Reading a nanobody interface one mutation at a time

The starting design is a nanobody that sets its largely hydrophobic CDR3 loop against an aromatic-rich surface of its target, a bacterial NAD(P)-binding domain-containing protein. All structures and outcomes here are computed predictions, untested by experiment.

Target sequence: MKIVVIGGSGLIGSKLVNKLREHGHEAIPASPNSGVNTLTGEGLGEVLKGASVVVDVSNSPSFEEAAATNFFTTATRNLLQHEQAAGVRHHVALSVVGTDRLAARRPSDAEETIRGYFRAKLVQEKLIAESSIPYSIVHATQFFEFFKSIADASSDGTTVRLAPVLIQPMAAEDVAAAVGRGAVGAPVNGIVEVGGPQEFRLDEFVRQGLHAHNDPRTVVADVGAGYFGVEVDERTLVPGKDARLGETHFKTWLSQSTVSAIGASR

Starting nanobody: EVQLVESGGGVVQPGRSLRLSCAASGFRFRRSLMHWVRQAPGKGLEWIGNIYRGGKTDYNPSLKSLVTISRDDSTNTLYLQMNSLRAEDTAIYYCARLQVILIAKMYWGKGTLVTVSS

Predicted starting complex, target first:
């Protein structure tokens, strides 16, 4: 079947396109580089002709709340409108385990926090759910690929301070596989949670990653650190008991992986 | 809304010094890990160094004796001091900010060109 992947040249999108093509589907990556702009609507009518499924794995160019809200609102409305016109049978979106919990405003929100980005994601999810198009929203946990970036963002250069909360991280390859299974399956008209096969304390996850890469920074469990500056409970970041689990274990992934300090990616 | 604007580039003679600036807005600069990266003509990206919240720096070992990164959190400005410039230092210089939520995203400036020539 024809499956259009919005954000199909990114980390998840490229892996997803490859997996869908390997299973005999016509997977079409769509991005501004290929003449498809979800903000303007340019190229949407053409790329969606004959499409059975649209998968949106694109992300806002900014994590700032107002910009992200504008991106998700505008892009999602344009997508759904063109999908309805083209007769698309299934809209699949990648989102985040804990989005609703992370989006909640707190009395300490005097400054802009990551909660604003998650409020923007809730707007995206709501627009999808309120549309007439059958849908599935895949909530994924943190990716193995970002363990060093988590350390870098929580470090003073010598010490990494992380809340000892639980995470259930997964390989990006397994995220792409989960989204692909959703795309070729029947619409759920709800949320499907996915996560990795192992729960970790966030500090231990990062400590193991840094050790495997010979990074000498000291990782300290700090209940006051929060998750990038916001308060979270022990299980805010982990999926429910019914989550579908990826198979890749972190130690296996580490033995096969390379991490770039610059973060330039395709 | 996040903006990174580099300045201070231009033509400079070998052996001279140059200070680049990066004006930042739209995010909490004082809590951010900031980077300098350059790209010489026809080459890939070369990481120069970074500066953490609190001011600790790490540098590319090959450039460590030639550069100093600093920050002024009161003006949201990142600096790159370069000394004893050589022709091979000709490049577009970018400042960059790392932000991590579930995925890492680097925010890049437009770059400022530095040409080292007689």

Numbering runs sequentially along each chain and follows no antibody scheme. CDR3 meets target residues including Phe63, Tyr117, Phe143 and Phe146, while CDR2 lies along the target's Ala153 to Gly157 and CDR1 reaches its Glu111 and Asp152. Each variant carries a nanobody mutation and is compared with the template, the best design so far.

What does Tyr52Asn do, given that this CDR2 tyrosine rests against target Ser155, Asp156 and Gly157?

Result: The variant ranks worse and cannot be placed reliably on the target. Asparagine is probably too small to cover this loop as the ring does.

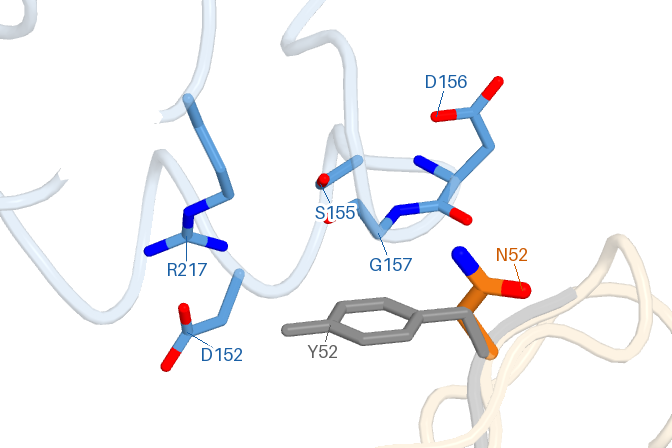
Tyr52Asn is laid onto the template's pose, with the old side chain gray, the new one orange and target residues, including Ser155, Asp156 and Gly157, blue. Throughout, dashed lines are the polar contacts of just the one model drawn; the description keeps to bonds found in a majority of the models.

Nanobody Arg53, also in CDR2, hydrogen-bonds to the backbone of target Ala153. How does Arg53Ser fare?

Result: Predicted affinity decreases, and the binding mode is uncertain. Serine can donate a hydrogen bond, but likely lacks the reach for this one.

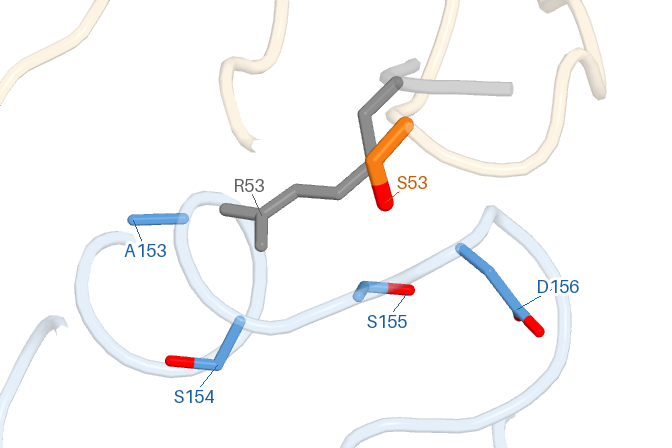
Arg53Ser is shown beside target Ala153 through Asp156.

What if Tyr52Trp puts a larger aromatic where the tyrosine meets target Ser155 to Gly157?

Result: The predicted effect is negative, with no dependable pose to inspect. Aromatic character alone seems insufficient, so tyrosine's size or hydroxyl may matter.

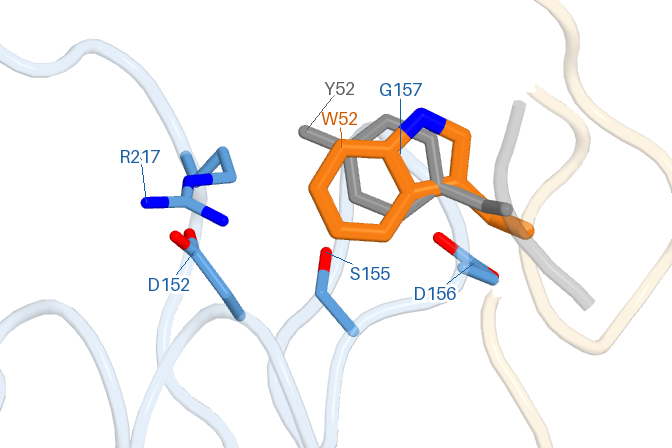
Tyr52Trp appears with target Ser155, Asp156, Gly157 and Arg217.

In CDR3, Val100 nestles among target Ser149, Ile150, Ala153 and Phe228. What follows from Val100Ile?

Result: Predicted binding is weaker. The new contacts are unresolved, but an extra carbon may crowd a space that valine already fills.

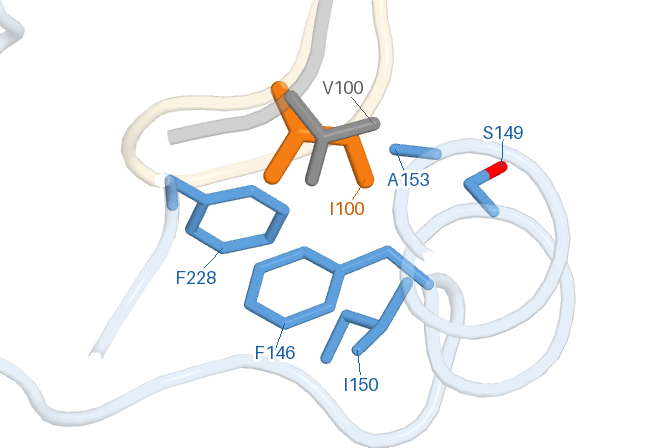
Val100Ile is drawn among target Ser149, Ile150, Ala153 and Phe228.

Leu33 in CDR1 leans on target Asp152. How does Leu33Ile compare?

Result: It is a predicted loss, without a trustworthy pose. The two side chains are isomers, which suggests that the position of the branch matters.

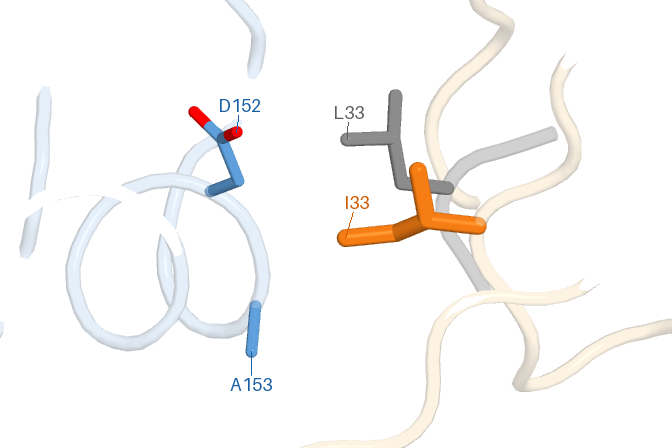
Leu33Ile is shown near target Asp152 and Ala153.

Ile103 in CDR3 touches target Phe143 and Phe146. What is the effect of Ile103Arg?

Result: This variant ranks worse, and its placement is unclear. A long, charged side chain is plausibly costly to bury beside these rings.

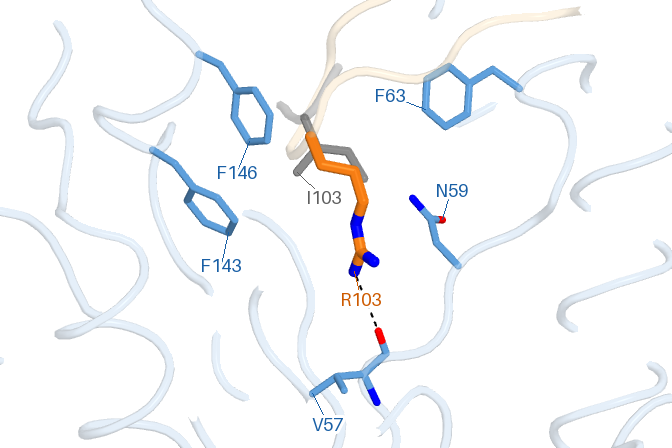
Ile103Arg appears with target Phe63, Phe143 and Phe146.

Ala104 in CDR3 sits against target Phe146. What happens with Ala104Pro?

Result: There is a large predicted gain, and the variant becomes the template. Proline keeps the contact with target Phe146 and adds Ser149 in the same helix. Its ring also restricts the backbone, which may hold CDR3 in a shape suited to binding.

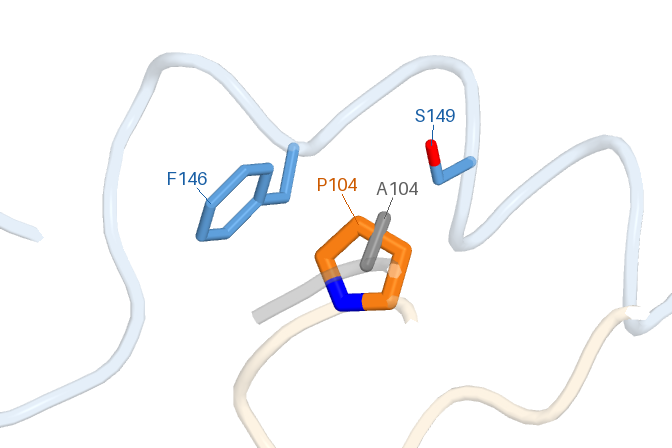
Ala104Pro is drawn with target Phe146 and Ser149.

Tyr107 in CDR3 touches target Ser62 and hydrogen-bonds to the backbone of target Phe63. How does Tyr107Trp rank?

Result: It ranks worse than the new template. Tryptophan contacts both residues but loses the hydrogen bond, and the added surface apparently does not compensate.

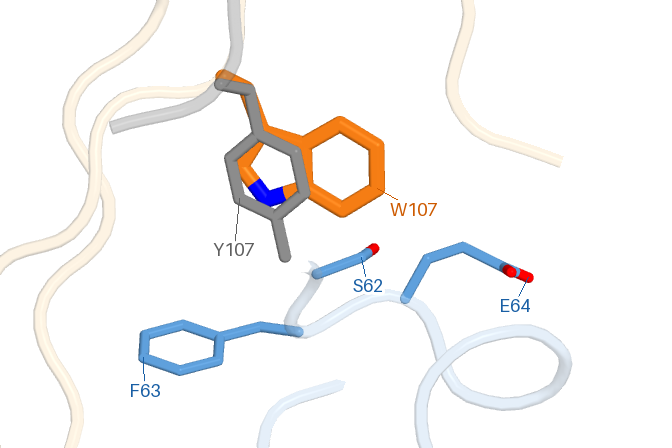
Tyr107Trp is shown alongside target Ser62, Phe63 and Glu64.

Nanobody Leu33 still contacts target Asp152. What does Leu33Ile do in the Pro104 template?

Result: Predicted affinity decreases sharply, and no reliable pose emerges. A loss in both backgrounds strengthens the inference that this site prefers leucine's shape.

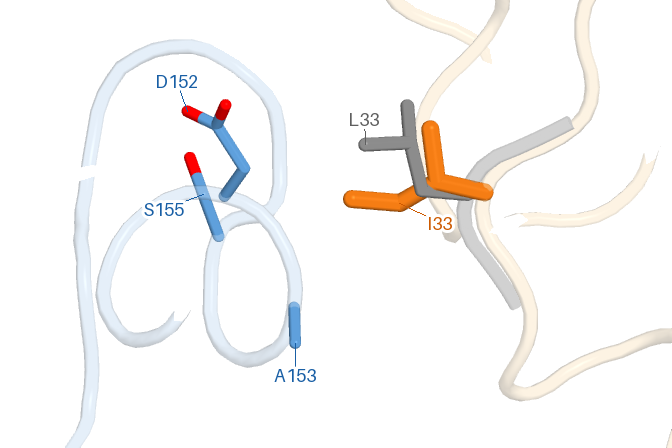
Leu33Ile appears beside target Asp152, Ala153 and Ser155.

Nanobody Arg53 now touches target Asp156 as well as bonding to the target's Ala153 backbone. What comes of Arg53Asn?

Result: The predicted loss is large. Asparagine retains the Asp156 contact but not the hydrogen bond. In CDR3, Val100 loses target Ala153, and Leu102 trades target Gln142 for Phe143, suggesting that arginine helps seat the wider interface.

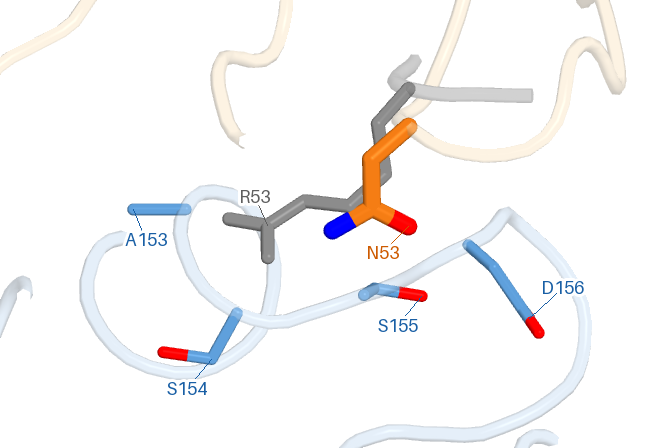
Arg53Asn is drawn next to target Ala153 through Asp156.

How does Tyr52Gln fare, with a flexible amide replacing the ring against target Ser155 to Gly157?

Result: Predicted binding is much weaker, and the complex cannot be modelled with confidence. Hydrogen-bonding capacity probably cannot substitute for the ring's flat face.

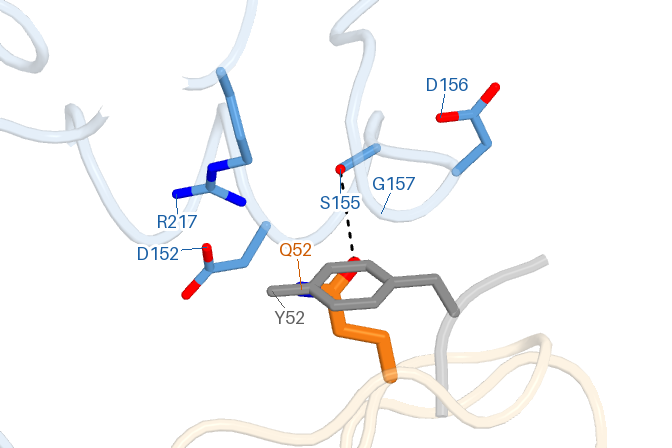
Tyr52Gln is shown with target Ser155, Asp156, Gly157 and Arg217.

Ile101 in CDR3 lies among target Phe63, Ile114, Tyr117 and Phe118, its backbone hydrogen-bonded to target Tyr227. What does Ile101Glu do?

Result: The variant ranks far worse, leaving its pose in doubt. Glutamate would presumably have to shed water to enter this hydrophobic pocket, with no positive partner among those residues.

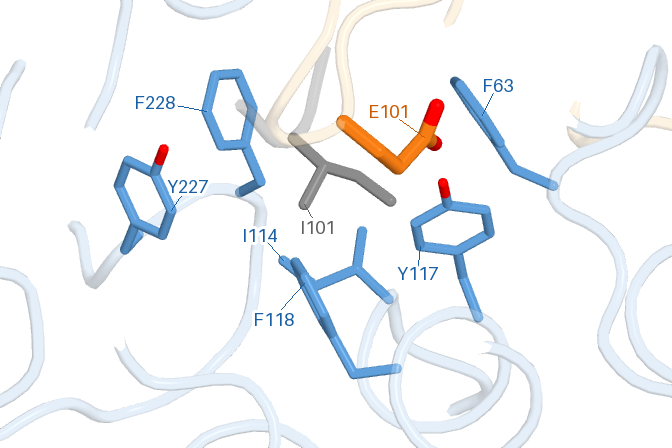
Ile101Glu appears amid target Phe63, Ile114, Tyr117 and Phe118.

What if Arg53Leu puts a hydrocarbon where arginine meets target Ala153 and Asp156?

Result: Predicted affinity decreases. Leucine only grazes target Ser155 and Asp156, and the missing hydrogen bond is a likely cause. These contacts do not explain why the loss is milder than with asparagine.

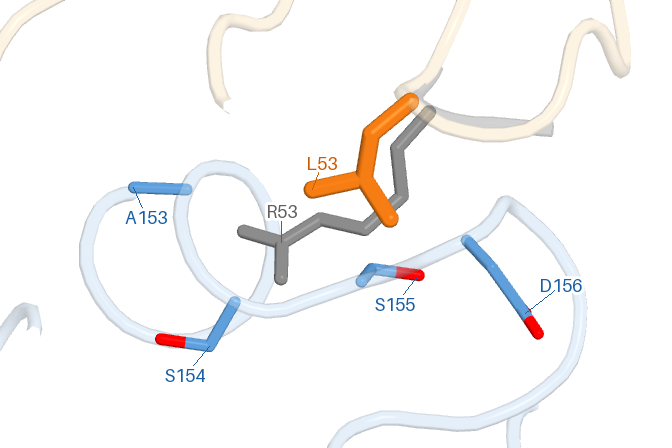
Arg53Leu is shown near target Ala153 through Asp156.

Tyr52Thr offers a hydroxyl on a short side chain where tyrosine covers target Ser155 to Gly157. How does it compare?

Result: The predicted effect is strongly negative, with no settled pose. Threonine likely supplies neither the ring's surface nor the reach of its hydroxyl.

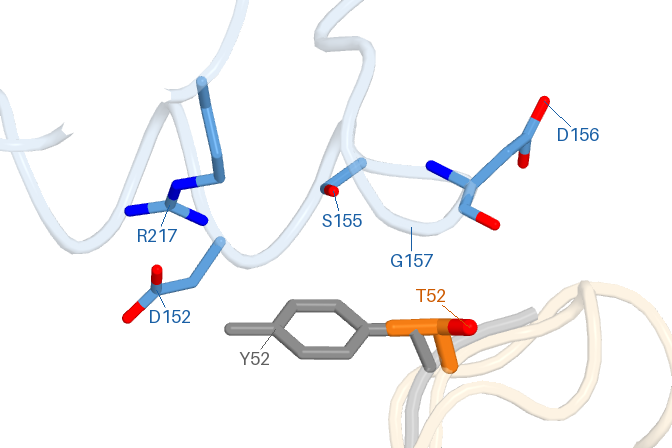
Tyr52Thr is drawn beside target Ser155, Asp156, Gly157 and Arg217.

In the current template, nanobody Ile103 contacts target Phe63 and Phe146. What happens when Ile103Gly removes the side chain?

Result: Predicted affinity increases, making this variant the template. Glycine hardly brushes those rings. Elsewhere, nanobody Arg28 regains a salt bridge to target Glu111 seen in the starting design, while nanobody Leu102 loses target Gln142. Local contacts do not explain the gain, though glycine may relieve crowding or ease the turn before the proline.

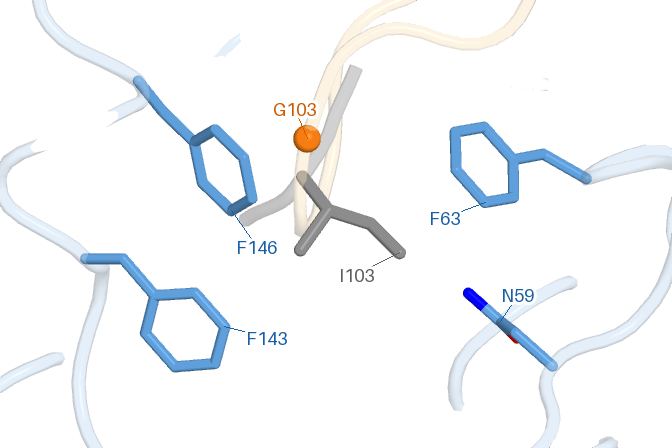
Ile103Gly appears with target Phe63, Phe143 and Phe146.

Leu102 in CDR3 now touches target Val96, Tyr117 and Phe118. What is the effect of Leu102Trp?

Result: Predicted binding is stronger, and the mutation is kept. On the target, tryptophan retains Val96 and Tyr117, gives up Phe118, and adds Thr141, Gln142, Phe143 and Phe146. Its broad indole probably fills this aromatic-lined recess more completely.

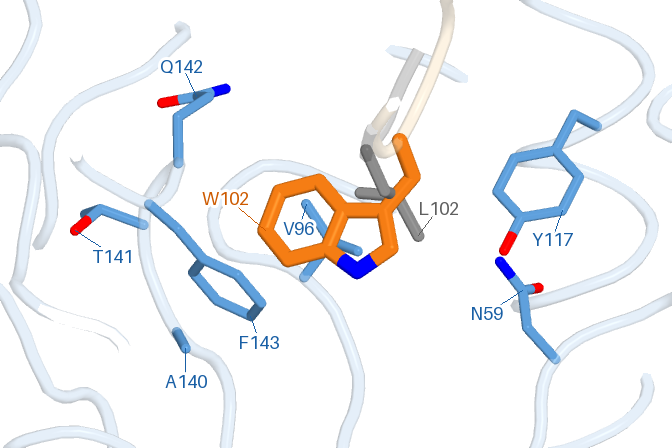
Leu102Trp is shown among target Val96, Tyr117, Thr141, Gln142 and Phe143.

The best design overall is Ala104Pro + Ile103Gly + Leu102Trp, which ranks far better than the start and has a confidently predicted interface.

Final nanobody: EVQLVESGGGVVQPGRSLRLSCAASGFRFRRSLMHWVRQAPGKGLEWIGNIYRGGKTDYNPSLKSLVTISRDDSTNTLYLQMNSLRAEDTAIYYCARLQVIWGPKMYWGKGTLVTVSS

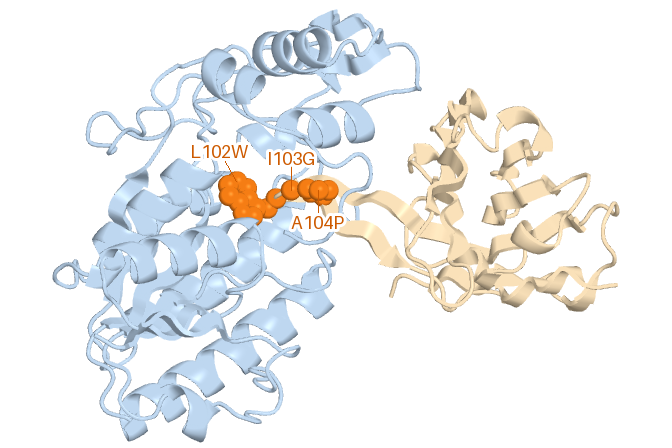
The whole final complex shows the target in pale blue, the nanobody in pale orange and the side chains that differ from the start as orange spheres.

Against this target, the predictions favor a CDR3 with closely fitted hydrophobic side chains: compact Val100, nonpolar Ile101 and broad Trp102, followed by Gly103 and Pro104, which probably shape the loop. The glycine is tested only with the proline present, and the tryptophan only with both, so their benefits may depend on that setting.

Around this core, the preferred nanobody keeps Leu33 against target Asp152 and Tyr52 across the target's Ser155 to Gly157 loop, where the final model adds a hydrogen bond to target Arg217. Nanobody Arg53 and Tyr107 supply hydrogen bonds to the target backbone. The predictions argue against losing those bonds, placing charge at nanobody positions 101 or 103, replacing the tyrosine at 52, or assuming that isoleucine is a harmless swap at 33 or 100.